Substitutions in a minibinder against a family A glycosyltransferase

The binder covers a surface of helices, strands and loops on a glycosyltransferase family A protein from Enterobacteriaceae. All structures and binding outcomes described here come from computation, not measurement.

The target sequence is: MTVSVVIPTIGRDSVYSALKSVFSQTYKVSEIIICYDGDNFSEFQNGLDTFLKLQTDNYNVSSINVGPFSGGNVARQKGVTYSSSEYIALLDDDDIWLPDHIDDYMKFIHSNRNKMILCSCCALINGDDFKNSVLPSRLINLGINFRLFI

The 93-residue starting binder is: SNFEGLMIFIELARDGDTVRVDLNLAPLDDSVTTEEFQQSVKDNLDDLKDLAKEIAEEYAEQQGLTGVFEFSVKLEKNGPNDLTLRADYTRIQ

In the starting model, the binder's first strand lays M7 and F9 against target Q77 and V80, with F9 also reaching target R76 and L90. Binder I8 and I10 meet the target strand at A123 and C122. Binder N24, A26 and D82 gather around target N73, and binder D30 forms a salt bridge with target K78. Each design is built from and compared with the best one so far, called the baseline. Substitutions always refer to the binder.

Against the starting baseline, F3L+D82L is predicted to leave a far poorer binder. The variant cannot be placed reliably on the target. Loop residue F3 normally rests against target I144, while D82, in another loop, hydrogen bonds to target N73 and the backbone of G72 and N73. A leucine side chain cannot make these bonds, which may explain the loss, although the smaller side chain at position 3 could contribute.

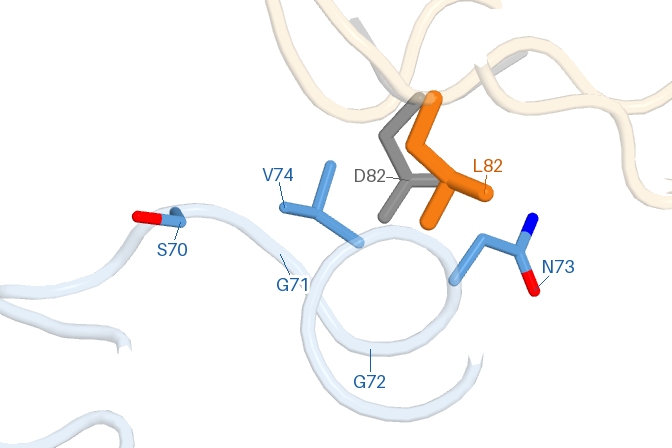
D82L is overlaid beside target S70 through V74, with the old side chain gray, the new one orange and target residues blue. The close-ups each come from a single predicted structure, whose polar contacts are dashed; the discussion ignores those that don't recur across predictions.

With G79I+D82N, predicted binding improves. N82 keeps the hydrogen bonds to the backbone of target G72 and N73 and adds one to V74. Loop position 79, previously without lasting contact, now brushes target F69, S70 and G71. The binder shifts, gaining a backbone hydrogen bond from L25 to target N73 but losing the I8 bond to target A123 and the I10 packing against C122. The neutral amide may fit this turn better than a carboxylate, though either substitution could drive the gain. Both enter the baseline.

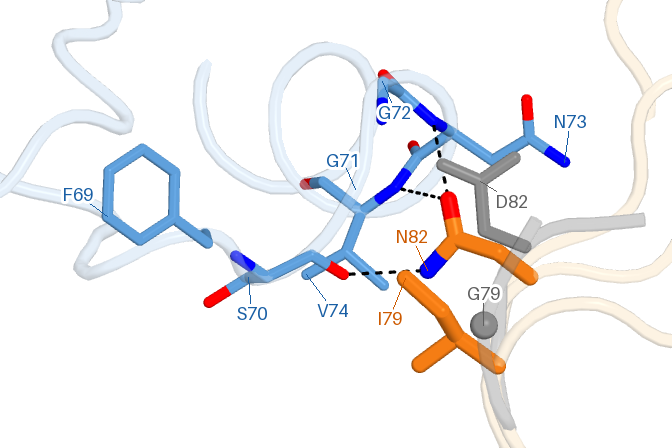
D82N and G79I are shown with target F69 through V74.

In terms of modelled binding, L12P+V68E makes the binder superior to the baseline. L12, in the first strand, only grazes target C121, and P12 makes no persistent contact in this model. Position 68, in the third strand, stays clear of the target as either valine or glutamate. The contacts do not explain the gain. Both substitutions are carried forward.

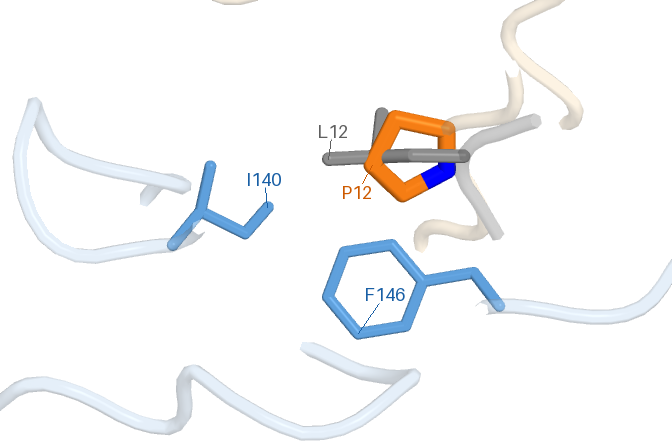
L12P appears in an overlay with target I140 and F146.

The L28F+E61G+N82L variant's predicted affinity sinks far below the baseline, and no dependable binding arrangement emerges. In the baseline, N82 hydrogen bonds to the backbone of target S70, G72, N73 and V74, which a leucine side chain cannot do. Loop residue L28 lightly touches target Q77, T81 and N126, and helix residue E61 has no regular partner. Losing the N82 bonds is a plausible cause, but the bulkier phenylalanine or a helix-weakening glycine may also matter.

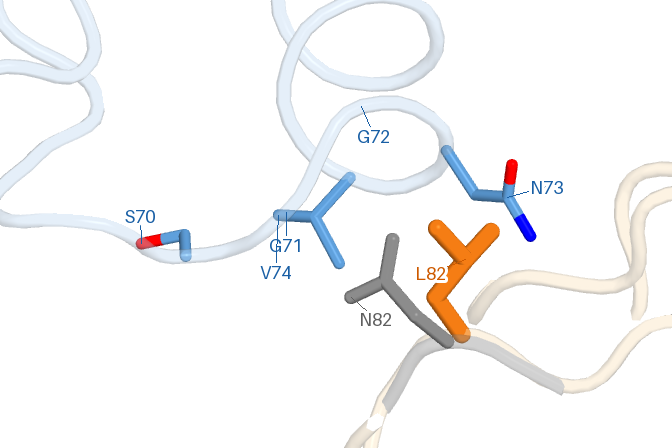
N82L is superposed beside target S70 through V74.

For D22I+D29N, the prediction is a regression from the baseline. Position 22, in the second strand, has no stable target contact before or after, and loop position 29 skims target Q77 in both forms. The pair removes two negative charges and the binder shifts, but the local contacts offer no clear reason for the decline.

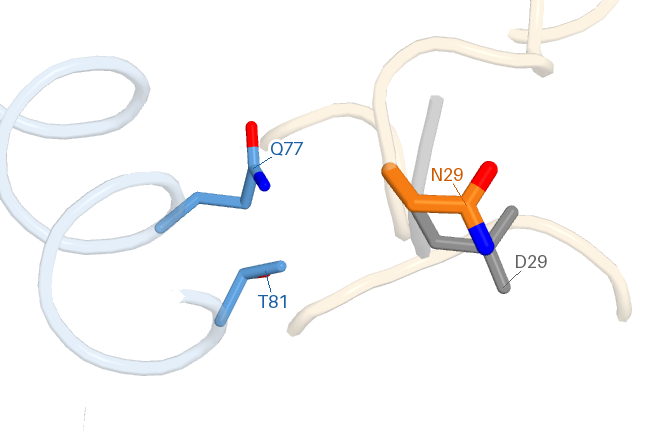
D29N is shown near target Q77 and T81.

Relative to the baseline, F3I+A26I is expected to give a much poorer binder. The model finds no convincing placement. F3 now has only marginal contact with target I125, whereas A26, in the second strand, nestles against target N73, V74 and Q77. A branched isoleucine may be too large for the space that this methyl group fills, although its effect is not separated from that of F3I.

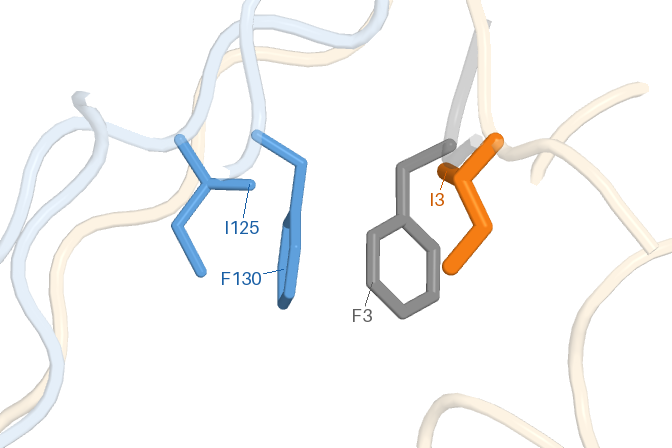
F3I is overlaid near target I125 and F130.

With I10N+N24D+N82Y, computed binding suffers heavily, and the binder's position becomes uncertain. In the baseline, I10 pairs through its backbone with target C122, N24 in the second strand brushes target N73, and N82 holds the target backbone. Tyrosine is probably too bulky to reproduce the N82 bonds. Asparagine also favors a strand less than isoleucine does, and D24 puts a charge beside the interface, so all three are possible causes.

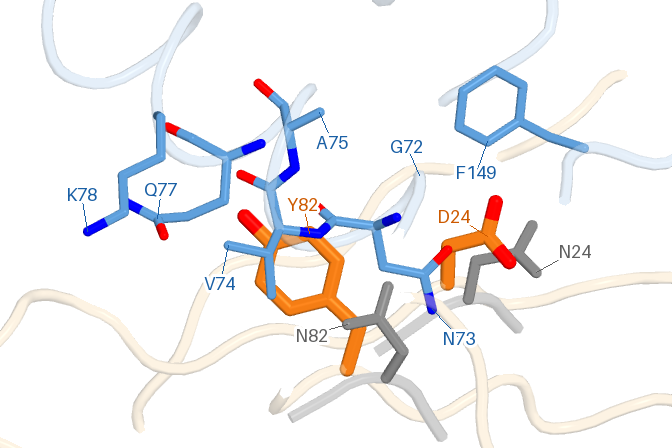
N82Y and N24D are superposed among target G72 through A75, Q77, K78 and F149.

In predicted binding to the target, N2D+A13F is about on par with the baseline. N2, in the opening loop, has a faint contact with target N126 that D2 lacks. Position 13, in the first strand, does not engage the target as alanine or phenylalanine. Both sites appear peripheral enough to accept a new charge or ring, and the baseline is retained.

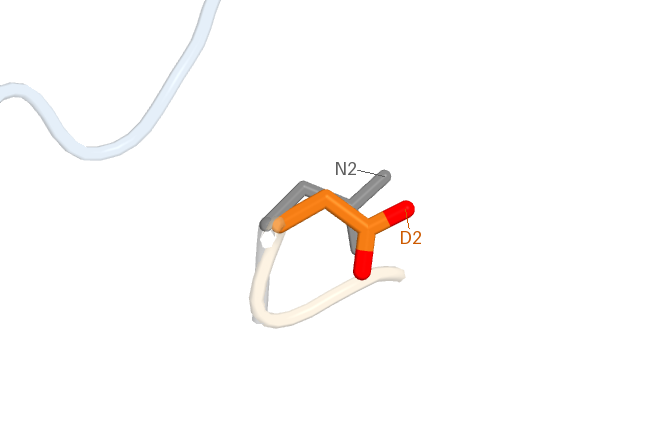
N2D is shown in an overlay, with no target residue close enough to draw.

The modelled affinity of L6Y+E11D+A13P falls well below the baseline, with no credible complex formed. All three positions lie in the first strand, where L6 just reaches target I125 and neither E11 nor A13 makes sustained contact. Lost side-chain contacts therefore explain little. Proline lacks a backbone NH, and aspartate is a poor strand former, so distortion of the strand is possible, though L12P shows that proline can be accommodated next door.

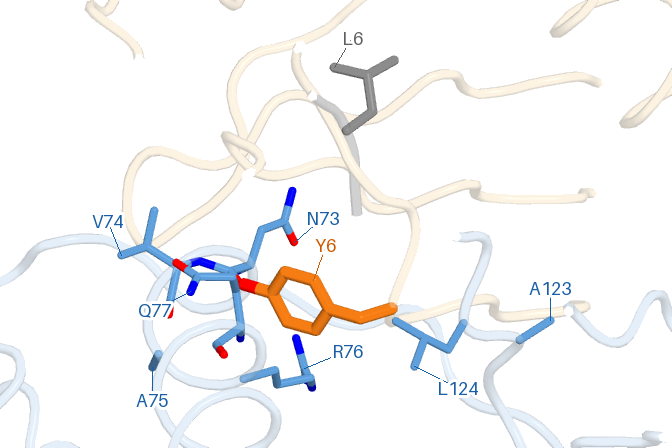
L6Y is overlaid with target N73 through Q77, A123 and L124.

A26F+D29N+Q63A is computed to be a large step back from the baseline. This variant also lacks a well-defined placement. D29 only skims target Q77, and helix residue Q63 makes no lasting contact. Phenylalanine, like isoleucine earlier, probably crowds the space where A26 meets target N73, V74 and Q77. D29N has already appeared in a design predicted to be weaker, however, and may share responsibility.

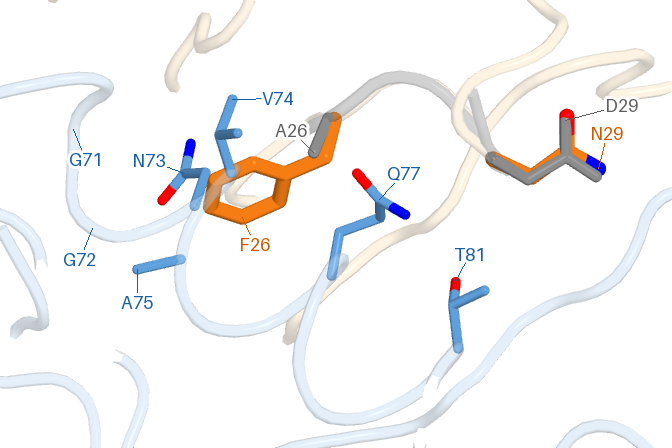
A26F and D29N are superposed near target G71 through A75, Q77 and T81.

Against the baseline, L6F+A13L is predicted to leave binding essentially unchanged. F6 grazes target I125 just as L6 does, and L13 remains out of contact. Elsewhere, binder L28 gains a backbone hydrogen bond to target Q77 and binder I79 settles against target G71, without a net benefit. Positions 6 and 13 seem to have room for larger hydrophobic groups. Neither substitution is kept.

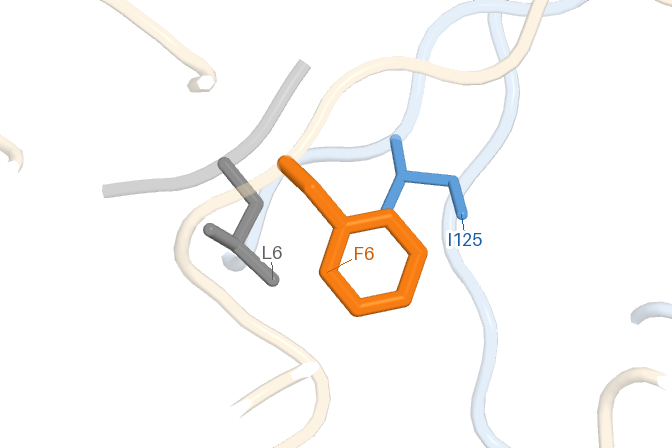
L6F is shown beside target I125.

With Q63L+N82H, expected binding drops sharply. Helix position 63 stays away from the target in both forms. H82 still touches and hydrogen bonds to target N73, but the bonds to the backbone of target S70, G72, N73 and V74 disappear, as does the packing against G71, and the binder shifts. Since the contact changes center on position 82, histidine is the likelier cause. Polarity alone appears insufficient here without a suitable size and shape.

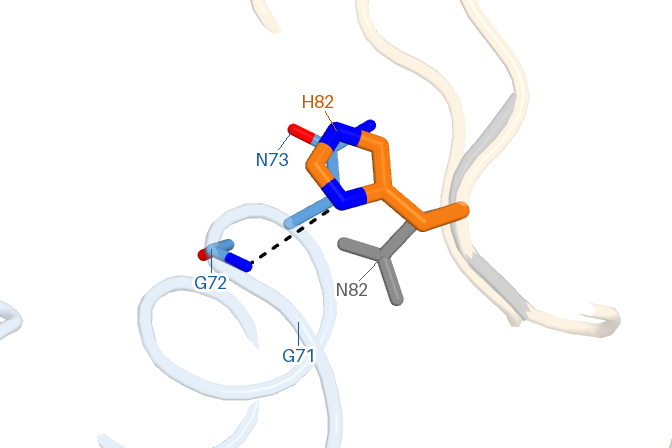
N82H appears in an overlay with target G71, G72 and N73.

In terms of predicted binding, I8V+L25S+L83D lifts the binder above the baseline. Where I8 leans against target I125, V8 contacts target L124 and pairs with it through the backbone. Binder F3, F9 and I10 gain packing against target L124, A123 and C122, respectively. Positions 25 and 83, in the second and fourth strands, keep their backbone hydrogen bonds to target N73. Closer pairing of the binder and target strands may account for the gain, but no single substitution can be credited. All three join the baseline.

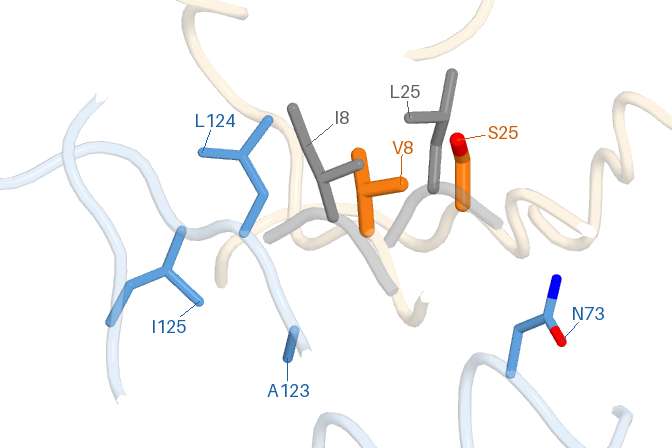
I8V and L25S are shown with target N73, A123, L124 and I125.

The F9Y+N24D+N82A variant's computed affinity lies far below the baseline, and its binding mode is unresolved. F9 sits among target N73, R76, Q77, V80, L90 and A123, a partly hydrophobic pocket where an added hydroxyl may be hard to bury. D24 introduces a charge where N24 rests against target N73, and alanine removes the hydrogen-bonding amide of N82. Each substitution alters an existing contact, and their effects cannot be separated.

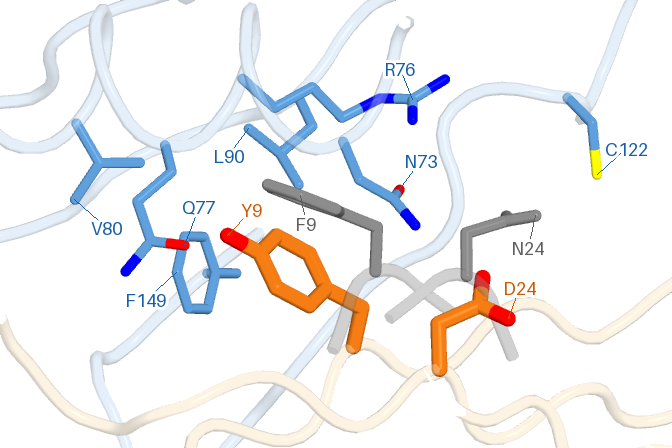
F9Y and N24D are shown with target N73, R76, Q77, V80, L90, C122 and F149.

For V8L+S25M, the model indicates no real change from the baseline. L8 keeps the packing and backbone pairing with target L124 and adds a backbone bond to target A123, while binder L28 loses its bond to target Q77. M25 retains the backbone hydrogen bond to target N73, as leucine and serine both do, suggesting that this side chain matters little. The baseline keeps V8 and S25.

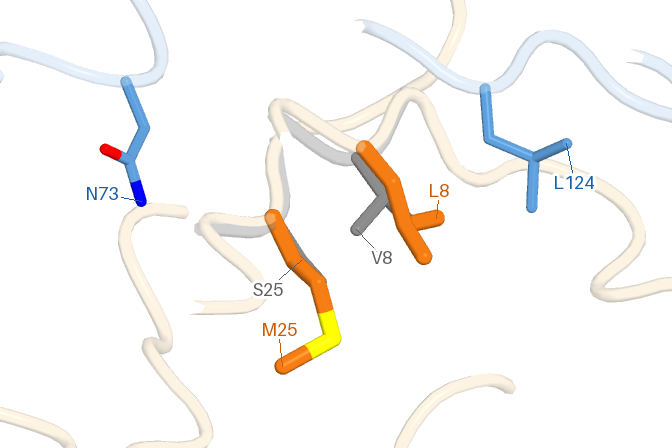
V8L and S25M are shown near target N73 and L124.

Compared with the baseline, A26G+Q62S is predicted to produce a far weaker binder. No trustworthy complex results. Helix residue Q62 has only slight contact with target L118, whereas glycine removes the methyl group that A26 presses against target N73, V74 and Q77 and may loosen the strand. Together with the isoleucine and phenylalanine designs, this suggests a narrow size preference at position 26, although none changes it alone.

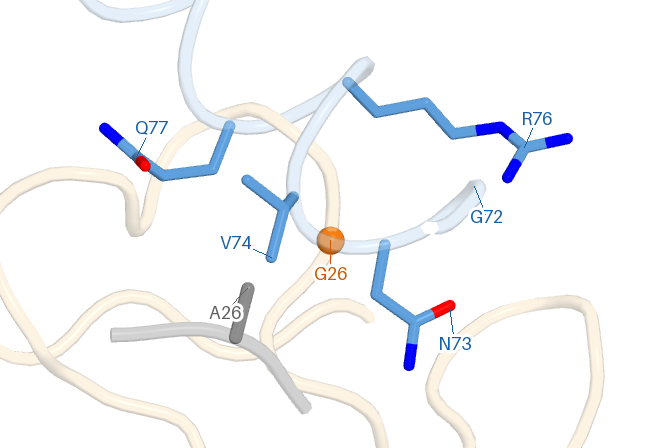
A26G is overlaid beside target G72, N73, V74, R76 and Q77.

With V8K+P12F, modelled binding suffers severely, and the binder has no settled position. Lysine puts a long, charged side chain where V8 lies against target L124, at a position that otherwise accepts isoleucine and leucine. P12, which contacts target S120 in this baseline, gives way to a much larger ring with less backbone constraint. Either could disturb the pairing of the first strand with the target.

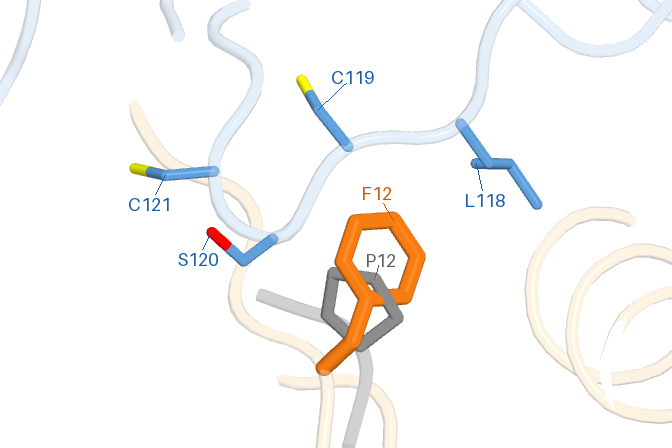
P12F is superposed beside target L118 through S120 and C121.

The best design overall carries I8V+L12P+L25S+V68E+G79I+D82N+L83D. It is predicted to bind far better than the starting binder, with a confidently modelled interface.

Its sequence is: SNFEGLMVFIEPARDGDTVRVDLNSAPLDDSVTTEEFQQSVKDNLDDLKDLAKEIAEEYAEQQGLTGEFEFSVKLEKNIPNNDTLRADYTRIQ

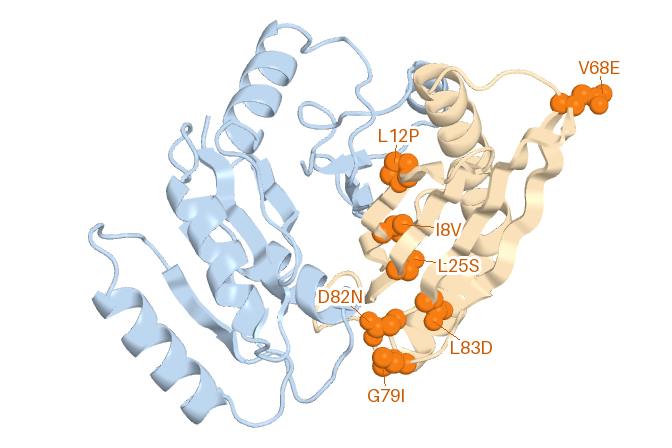
The whole final complex shows the target in pale blue, the binder in pale orange and side chains that differ from the start as orange spheres.

The predictions favor a binder that holds both the turn around target N73 and the target strand from C122 to L124. At the turn, they favor asparagine at binder position 82 to hydrogen bond to the target backbone, alanine at 26 for a close fit, and backbone bonds from 25 and 83. Along the strand, they favor an aliphatic residue at 8 and backbone pairing from 8 and 10, with F9 and M7 covering target Q77 and V80. The best model also sets binder L51, I55 and Y59 against target L139 or L118, and forms salt bridges from binder E57, E58 and E61 to target R138 and from binder D30 to target K78, though their individual value is untested.

Binder positions 2, 6, 13 and 25 appear more permissive, though the designs with Y6 and P13 together fare badly. The predictions argue against leucine, tyrosine, histidine or alanine at 82, against enlarging or removing the side chain at 26, and more tentatively against a charge at 8 or 24 or a hydroxyl at 9. Because every design combines substitutions, these preferences remain inferences, best supported where several designs agree, as at positions 82 and 26.